Side-chain edits to an antibody Fv modelled against a secretion system sorting domain protein

The target was a secretion system C-terminal sorting domain-containing protein from unclassified Ignavibacteria, possibly a single domain of it.

Target sequence (residues cited without a prefix): MNNLVPSEFYLGQNYPNPFKEKTTIKYCVAYKTKVQITVYNSEGKEIEKLVDEEKNPGTYEVEFQSAVGSRQLAKGNYFYRLEAGSYSSEKKMQIIK

Starting Fv (heavy chain H: and light chain L:, each numbered sequentially): VH: QVQLVQSGAEVKKPGSSVKVSCKASGGTFDNNENSWVRQAPGQGLEWMGWISAVRDKTNYAQKFQGRVIITADESSNTAYMELNSLKSEDTAVYYCAKNRWFPPSKESGRWLLYILIWGQGTMVTVSS VL: DIVLTQTPLSLPVSLGDQASISCRSSQSLLYDNGIQNLHWYLQKPGQSPKLLIYKASDRFSGVPDRFSGSGSGTDFTLKISRVEAEDLGVYFCSQGSYYSPITFGAGTKLELK

Backbone model:
């Protein structure tokens, strides 16, 4: 039974939002393809690639952290973009302190 | 597959306005990074403007500044283009188009784009 | 605005011919990391345009390998190694950026002799 396999691509709004340290991004993959999820700052510069690989159909989550090792992101608006075949979507997220 | 489905053909009088809708179908997804491009009969492609709803930004070609309004409604996955003060030279097929933005490098905020998906087009005829 | 000049404007062919279409830009389209910001669309008769080649040389998903794009800076070429009936239509080159207008070449009509 494949009722849990998504029929459509989807990029979820991160939760929590706004967030201090960690947030989770849900997404759906409708058919096997290369999936990229990339985080950008408000100036359009890349911060991190959260996903950059081929994915089977399914529902997924990925975590994003405002601090990893010595990197500490400033409070403010950030953007994450999912690109998979012809599907493309972008969402805004907010880091607070 | 994602498709862009536009509203149907329209016949308009000079001086009136037209509003063309463009709905993403084939899935629930957010919008949108849309351009609007028109093509007069037998002519090439002419970009009118784009919207990025997530970034709350629009950019219009100078030729259409003041006459065109591009909007998006995220709840309905629908983008709109309204062209005011129509003239006979506005007779054309109007395409909505989904942009794909990309930076040329990690360090560059100079984003570039190509058009990923085109709608089927909406013929707008302006005649007296 | 960046002007894109296509040649030829009309390209009559027989099926199975090689075809070559040129696009010249008024400004360099070479960006950081060697990115060539030039894209090609095909508009088949009675249809909307569809993406064919992006970033000068990358084929979009589902585009046959008989299509190839090349070029650098201001001079770009689209080649079709063996023209098939489904390849007929008008080819447009294009460039776009966040900070400047999107522009198109005038188009090249690929048609049977």
């Amino acid at each position: 039974m494949n009722n849990l396999v998504p029929s459509e691509f989807y990029l979820g709004q991160n939760y929590p939002n706004p967030f201090k340290e960690k947030t989770t991004i849900k997404y759906c993959v409708a058919y096997k393809t290369k999936v990229q999820i990339t985080v950008y700052n408000s100036e359009g510069k890349e911060i991190e690639k959260l996903v950059d690989e081929e994915k089977n159909p399914g529902t997924y989550e990925v975590e994003f952290q405002s601090a990893v090792g010595s990197r500490q992101l400033a409070k403010g608006n950030y953007f994450y973009r999912l690109e998979a075949g012809s599907y493309s979507s972008e969402k805004k997220m907010q880091i607070i302190k | 597959q994602v498709q862009l489905v536009q509203s149907g053909a329209e016949v308009k009088k000079p001086g009136s306005s037209v509003k063309v809708s463009c709905k993403a179908s084939g899935g629930t997804f957010d919008n949108n990074e849309n351009s609007w491009v028109r093509q007069a009969p037998g002519q090439g492609l002419e970009w009118m403007g784009w919207i990025s709803a997530v970034r709350d930004k629009t950019n219009y070609a100078q030729k259409f500044q003041g006459r065109v309004i591009i909007t998006a409604d995220e709840s309905s996955n629908t983008a709109y283009m309204e062209l005011n003060s129509l003239k006979s030279e506005d007779t054309a097929v109007y395409y909505c188009a989904k942009n794909r933005w990309f930076p040329p490098s990690k360090e560059s905020g100079r984003w570039l784009l190509y058009i990923l998906i085109w709608g089927q087009g909406t013929m707008v005829t302006v005649s007296s | 605005d960046i002007v894109l000049t296509q040649t030829p404007l009309s390209l009559p062919v027989s099926l199975g011919d090689q075809a070559s279409i040129s696009c010249r830009s008024s400004q360099s389209l070479l960006y950081d990391n060697g990115i060539q910001n030039l894209h090609w669309y095909l508009q088949k008769p009675g249809q909307s345009p569809k993406l064919l080649i992006y970033k000068a040389s990358d084929r979009f998903s589902g585009v046959p390998d008989r299509f190839s794009g090349s070029g650098s800076g201001t001079d770009f070429t689209l080649k079709i190694s063996r023209v098939e009936a489904e390849d007929l239509g008008v080819y447009f080159c294009s460039q776009g950026s966040y900070y400047s207008p999107i522009t198109f070449g005038a188009g090249t009509k690929l048609e049977l002799k």

Every structure described here, and every judgement about binding, was computed rather than measured.

1. The first design changed H:Asp30 to Arg in CDR-H1 and H:Pro103 to Asn in CDR-H3. The aspartate had grazed the target's Tyr87, Ser88, Ser89 and Lys91, and the proline had grazed Tyr40. The edits were predicted to make binding much weaker than in the starting Fv, which remained the template. No reliable complex emerged. An arginine near Lys91 could be repelled, and losing a proline could loosen the loop, but the two effects could not be separated.

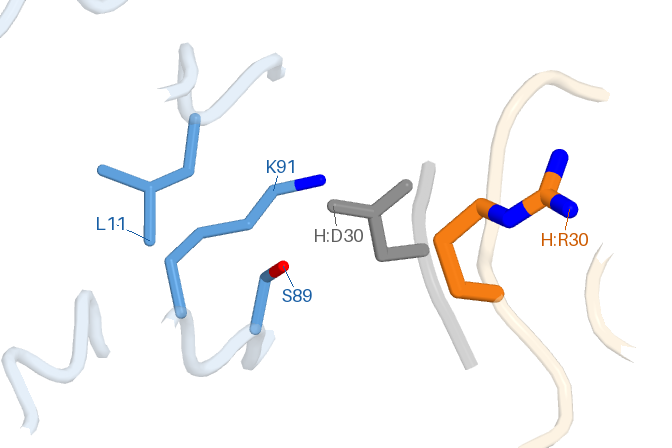
H:Asp30 to Arg beside the target's Leu11, Ser89 and Lys91, with the old side chain in gray, the new one in orange and target residues in blue. The close-ups each come from a single predicted structure, whose polar contacts are dashed; the description keeps to bonds found in a majority of the models.

2. H:Glu107 in CDR-H3, in marginal contact with the target's Lys45, was changed to Asp. With this edit, engagement with the target was expected to be roughly preserved, and the template was kept. Aspartate brushed Lys45 as well, so shortening a peripheral side chain while keeping its charge probably mattered little.

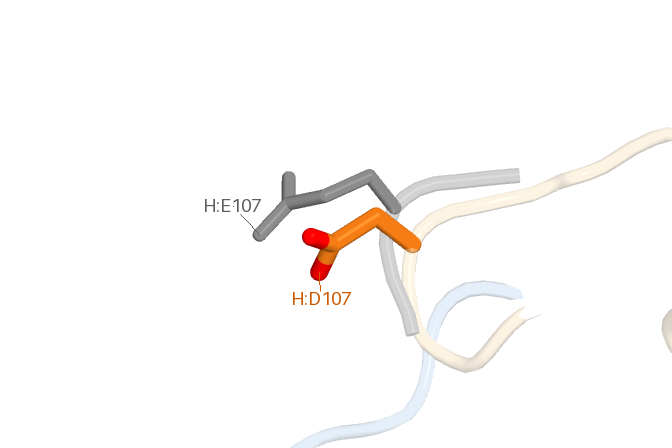
H:Glu107 to Asp, with no target residue near enough to be drawn.

3. H:Trp101 in CDR-H3, which lay lightly against the target's Arg81 and Glu83, was changed to Met. The predicted outcome was a gain of affinity, and this design became the template. Methionine touched the same two residues just as lightly, so its own contacts did not explain the gain. A slimmer, flexible side chain may have let its neighbours settle: in the new template, H:Arg100 formed a salt bridge with Glu83 and H:Asp30 a hydrogen bond with Ser89.

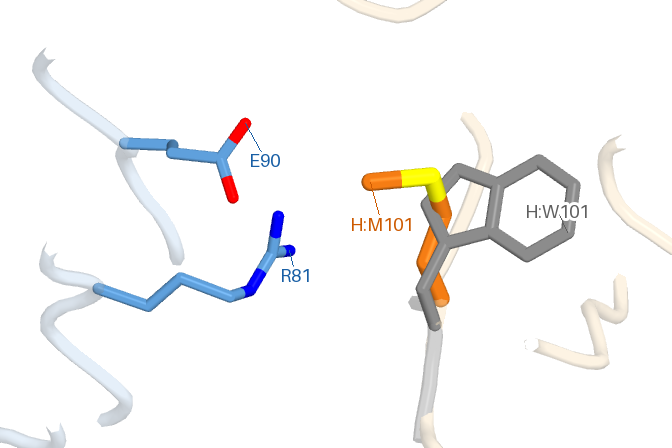
H:Trp101 to Met, with the target's Arg81 and Glu90.

4. Two CDR-H1 edits were combined, H:Asp30 to Tyr and H:Glu33 to Arg. The aspartate had packed against and hydrogen-bonded to Ser89, while the glutamate had formed a salt bridge with Arg81, close to the like-charged Glu90. The pair made modelled binding far weaker and was dropped. The Fv could not be placed with confidence. Added bulk beside Ser89 and a positive charge facing Arg81 were both plausible causes.

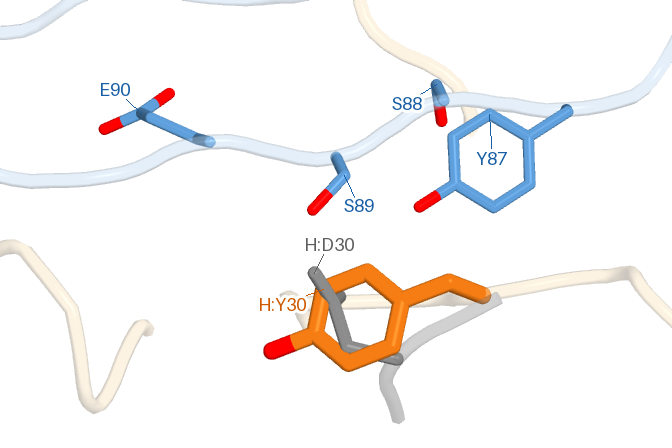
H:Asp30 to Tyr, with the target's Tyr87, Ser88, Ser89 and Glu90.

5. H:Arg55 in CDR-H2 was changed to His. It had rested on Phe79 and formed a salt bridge with Glu90, despite lying near Arg81. Once the binder took on this edit, its predicted engagement was severely impaired, and the template stood. No dependable pose was found. Histidine is shorter and mostly neutral, so it probably could not both cover the aromatic ring and pair with the carboxylate.

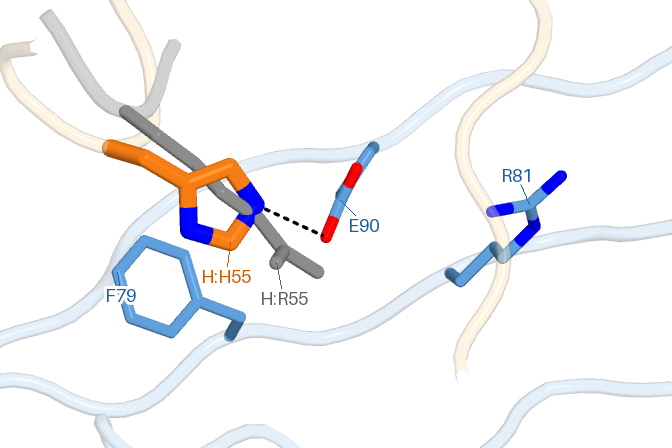
H:Arg55 to His, with the target's Phe79, Arg81 and Glu90.

6. H:Trp111 in CDR-H3 was changed to Met. The tryptophan had packed against Tyr40, Gly44 and Arg81 and hydrogen-bonded to the Gly44 backbone. The computed outcome was a large loss of affinity, and the edit was discarded. The complex had no well-defined arrangement. Methionine is hydrophobic but lacks the broad, flat face and NH donor of an indole, which this site appeared to need.

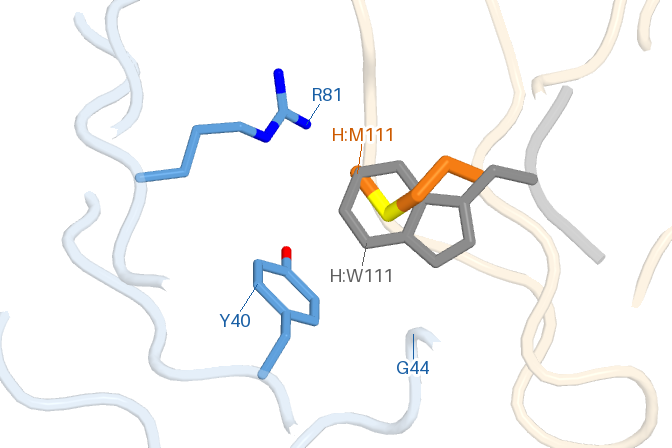
H:Trp111 to Met, with the target's Tyr40, Gly44 and Arg81.

7. In CDR-H3, H:Met101 was changed to Asn and H:Ser108 to Tyr. The methionine had only skimmed Arg81 and Glu83, and the serine Gly44 and Lys45. These edits were predicted to make binding much weaker, so neither was kept. Asparagine hydrogen-bonded to Arg81 through both backbone and side chain, while tyrosine found no stable partner. The pose shifted, breaking the contacts of H:Phe29 with Tyr87, H:Asp30 with Ser89 and H:Glu33 with Arg81. Whichever edit moved it, the new bonds seemingly did not repay those losses.

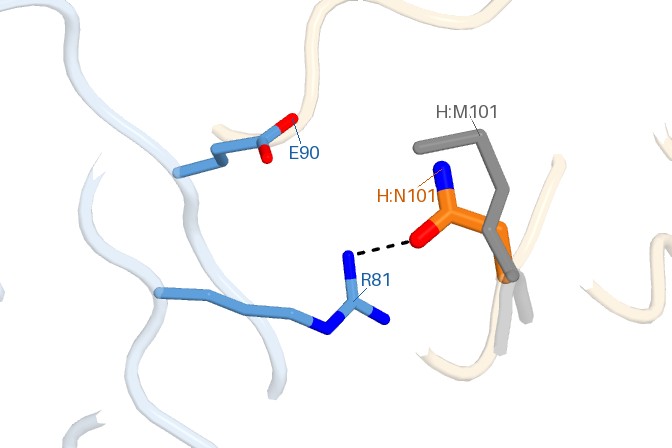
H:Met101 to Asn, with the target's Arg81 and Glu90.

8. H:Trp111, seated against Tyr40, Gly44 and Arg81, was changed to Ala. Engagement was expected to be greatly impaired, and the template was retained. No credible pose was obtained. A methyl group presumably left the surface under the indole uncovered and the Gly44 backbone without its partner.

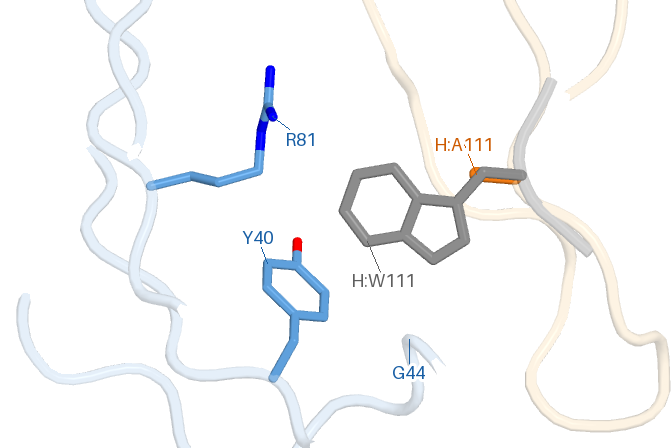
H:Trp111 to Ala, with the variant laid onto the template's pose beside the target's Tyr40, Gly44 and Arg81.

9. H:Leu116 in CDR-H3, which had packed against Ser86, was changed to Phe. The predicted result was a loss of affinity, and leucine stayed. Phenylalanine made only glancing contact with Ser86, and H:Val54 lost its packing against Lys92. The rigid ring may have fitted this target loop less well and tilted the Fv slightly.

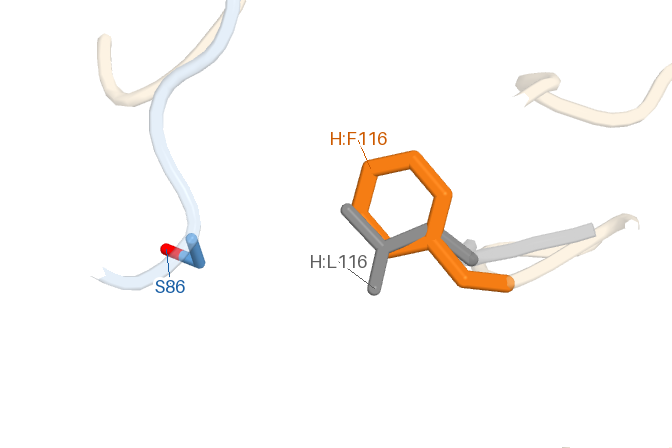
H:Leu116 to Phe, with the target's Ser86.

10. This design changed H:Val54 to Thr in CDR-H2 and H:Lys98 to Phe in CDR-H3. The valine had packed against Phe79, Glu90, Lys91 and Lys92, and the lysine had hydrogen-bonded to the Ser88 backbone. The edits made computed binding weaker and were not adopted. Threonine kept Glu90 and Lys91 and bonded to the Glu90 backbone, whereas phenylalanine held no lasting contact. H:Val2 gained contact with Ser86, and H:Asn31 with Ser89 and Glu90, but H:Phe29 left Tyr87 and H:Asp30 left Ser89. The exchange appeared unfavourable, though neither edit could be singled out.

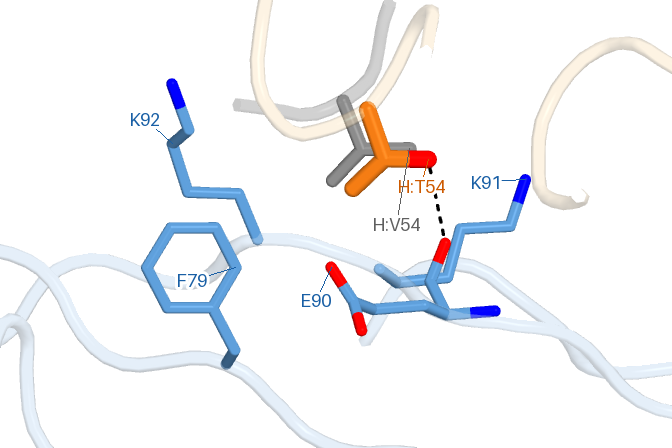
H:Val54 to Thr, with the target's Phe79, Glu90, Lys91 and Lys92.

11. H:Asp30, bonded to Ser89, was changed to Leu, and H:Val54, set against Phe79 and Glu90 to Lys92, was changed to Phe. With both edits, predicted engagement was badly impaired, and the template was unchanged. The binding mode was left unresolved. Leucine cannot make the aspartate's hydrogen bond, and phenylalanine may have been too large for the valine's site; either could have been responsible.

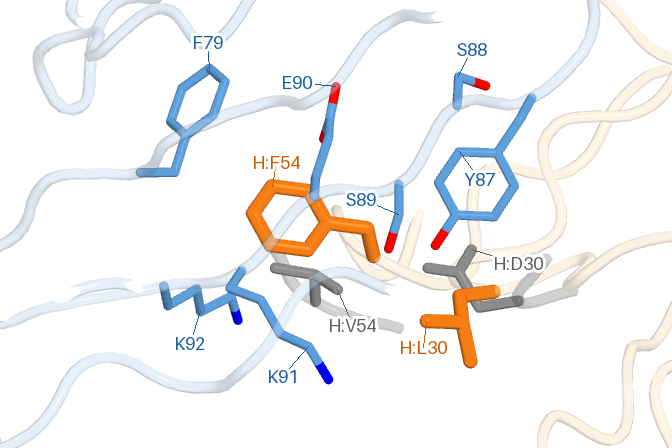
H:Val54 to Phe and H:Asp30 to Leu, with the target's Phe79 and Tyr87 to Lys92.

12. H:Val54 alone was changed to Pro, at the same site against Phe79, Glu90, Lys91 and Lys92. The predicted outcome was essentially no change in affinity, and the template kept valine. Proline packed only against Glu90, and H:Phe29 lost Tyr87. These contacts did not explain the tolerance, although it suggested that a compact nonpolar residue sufficed here without the valine's full packing.

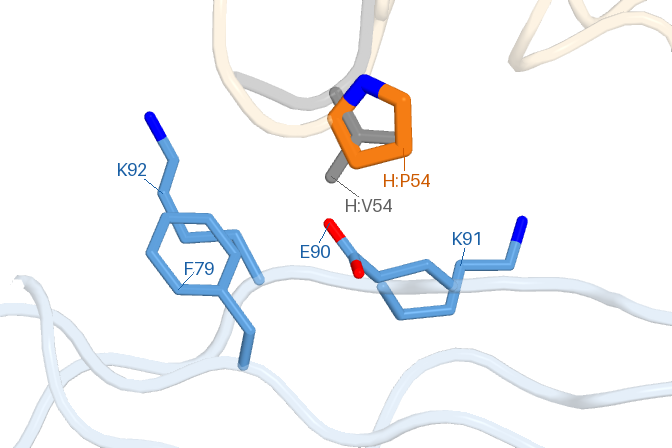
H:Val54 to Pro, with the target's Phe79, Glu90, Lys91 and Lys92.

13. H:Trp111 was changed to Ser at its site on Tyr40, Gly44 and Arg81. The edit made modelled binding far weaker and was set aside. Serine scarcely reached Tyr40 and Gly44. H:Arg100 gained packing against Glu83, but H:Lys106 lost both its packing and its backbone-to-backbone hydrogen bond with Glu46. The tryptophan therefore seemed also to hold the neighbouring stretch of CDR-H3 against the target.

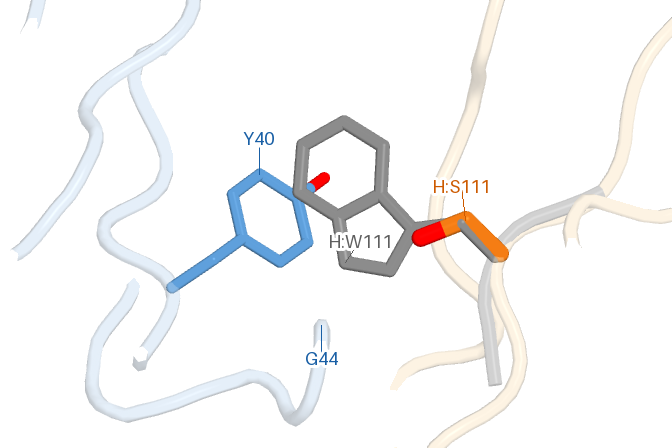
H:Trp111 to Ser, with the earlier binder laid onto the new pose beside the target's Tyr40 and Gly44.

14. H:Asp30 was changed to Asn and H:Ser108 to Arg. The former had bonded to Ser89, and the latter had brushed Gly44 and Lys45. Engagement was predicted to be heavily impaired, and both edits were dropped. Asparagine merely grazed Ser88, and arginine made no consistent contact. H:Phe29 lost Tyr87, H:Lys106 lost its backbone bond with Glu46, and H:Arg55 moved away from Arg81. The Ser89 bond may have depended on a carboxylate, or arginine may have been unwelcome near Lys45.

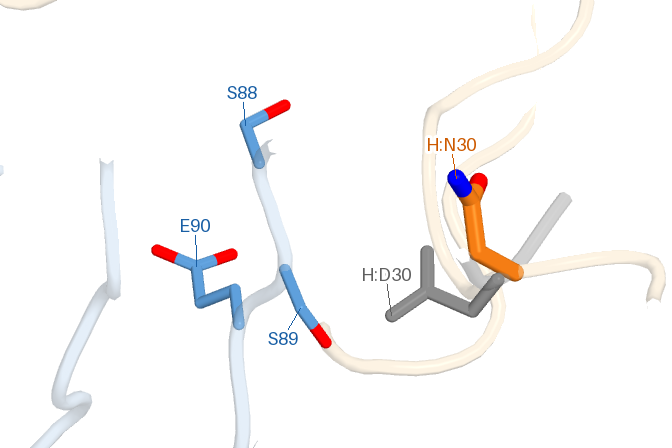
H:Asp30 to Asn, with the target's Ser88, Ser89 and Glu90.

15. In CDR-H3, H:Arg100 was changed to Ser and H:Glu107 to Trp. The arginine had paired with Glu83 and hydrogen-bonded to the backbone of Gly85 and Ser86, while the glutamate had just reached Lys45. The computed outcome was a loss of affinity, and the template stood. Serine had no steady partner, and tryptophan touched Lys45 only faintly. Losing the arginine's polar network was the likelier cause, though it was not tested alone.

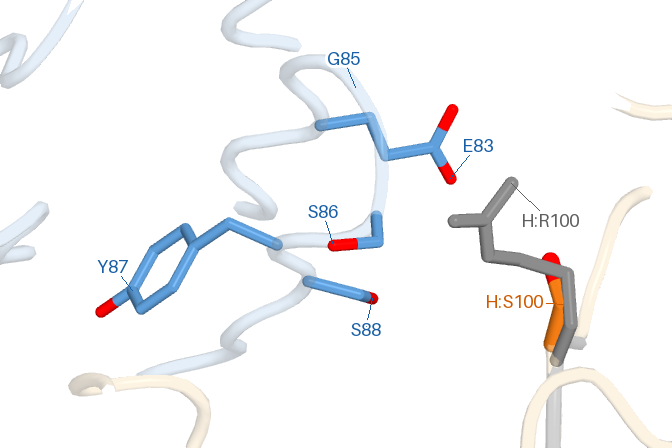
H:Arg100 to Ser, with the target's Glu83 and Gly85 to Ser88.

16. H:Thr28 in CDR-H1, which had packed against Glu8, was changed to Trp, and H:Trp111, on Tyr40, Gly44 and Arg81, was changed to Gln. The edits were predicted to make binding much weaker and were not kept. No trustworthy complex was obtained. Glutamine can donate a hydrogen bond but offers no aromatic face. The earlier single edits suggested that removing H:Trp111 was enough to account for this, leaving the effect of H:Thr28 to Trp unknown.

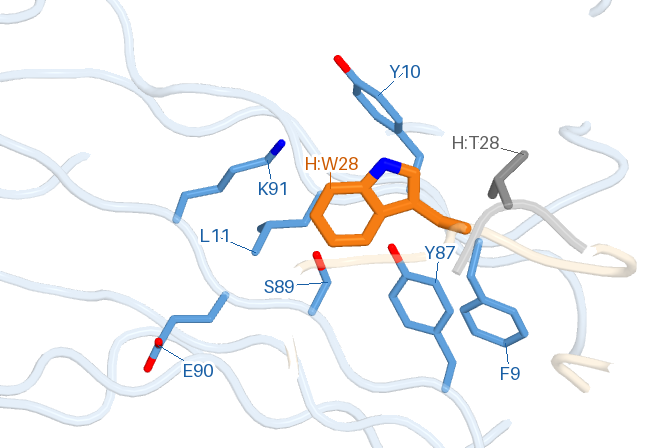
H:Thr28 to Trp, with the variant laid onto the template's pose near the target's Phe9 to Leu11, Tyr87 and Ser89 to Lys91.

17. H:Glu33, the salt-bridge partner of Arg81 and a neighbour of Glu90, was changed to Arg on its own. Predicted engagement was sharply impaired, and glutamate was retained. Arginine formed no stable contact, even with Glu90. H:Arg100 came near Arg81 and the H:Met101 backbone bonded to it, while H:Arg55 drew away from it and H:Phe29 lost Tyr87. The acid probably served to offset Arg81 amid the binder's own arginines, and its reversal alone could have accounted for design 4.

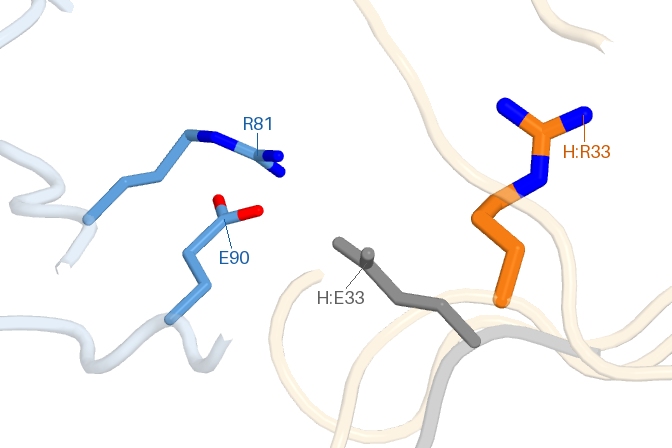
H:Glu33 to Arg, with the target's Arg81 and Glu90.

18. H:Pro104 was changed to Val in CDR-H3, and L:Asp32 to Glu in CDR-L1. Neither had been in steady contact with the target. The predicted outcome was a gain of affinity, and the design became the template. The new residues also stayed clear of the target, so direct contacts offered no explanation. An indirect effect on loop shape was possible, but could not be assigned to either edit.

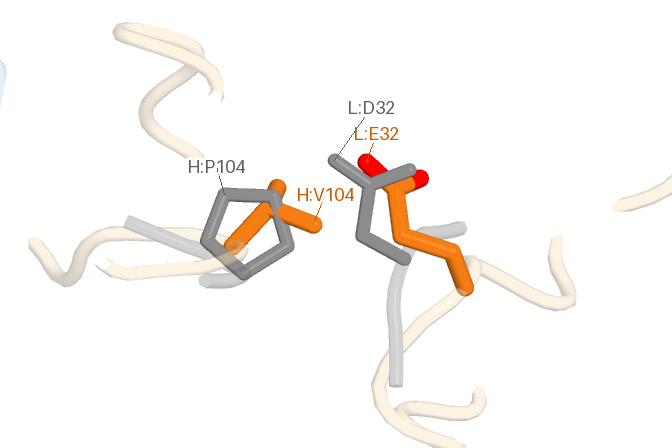
H:Pro104 to Val and L:Asp32 to Glu, with no target residue near enough to be drawn.

Design 18 was the best overall, carrying H:Trp101 to Met, H:Pro104 to Val and L:Asp32 to Glu. It was predicted to bind far better than the starting Fv, although its modelled interface was only moderately confident.

Final Fv: VH: QVQLVQSGAEVKKPGSSVKVSCKASGGTFDNNENSWVRQAPGQGLEWMGWISAVRDKTNYAQKFQGRVIITADESSNTAYMELNSLKSEDTAVYYCAKNRMFPVSKESGRWLLYILIWGQGTMVTVSS VL: DIVLTQTPLSLPVSLGDQASISCRSSQSLLYENGIQNLHWYLQKPGQSPKLLIYKASDRFSGVPDRFSGSGSGTDFTLKISRVEAEDLGVYFCSQGSYYSPITFGAGTKLELK

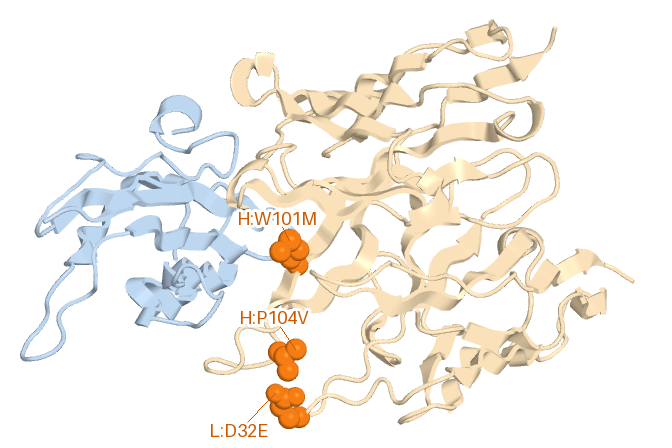
The final complex, with the target in pale blue, the binder in pale orange and the side chains that differ from the start as orange spheres.

The predictions favoured a heavy-chain interface resting on three side chains: a tryptophan at H:111 covering Tyr40, Gly44 and Arg81, an acid at H:33 paired with Arg81, and a long cation at H:55 spanning Phe79 and Glu90. In support, the final model had H:Phe29 on Tyr87, H:Asp56 paired with Lys92, the H:Met101 backbone bonded to Arg81 and the H:Lys106 backbone bonded to Glu46. The predictions also favoured methionine over tryptophan at H:101, leucine over phenylalanine at H:116 and a compact nonpolar residue at H:54. Aspartate at H:30 for Ser89 and arginine at H:100 for Glu83 appeared worth keeping, though the evidence came only from paired edits. The changes to avoid were shrinking H:Trp111, reversing the charge of H:Glu33, shortening H:Arg55 and, less certainly, enlarging H:Ser108. The predicted gains came from loop positions that touched the target lightly or not at all, with the central contacts left intact.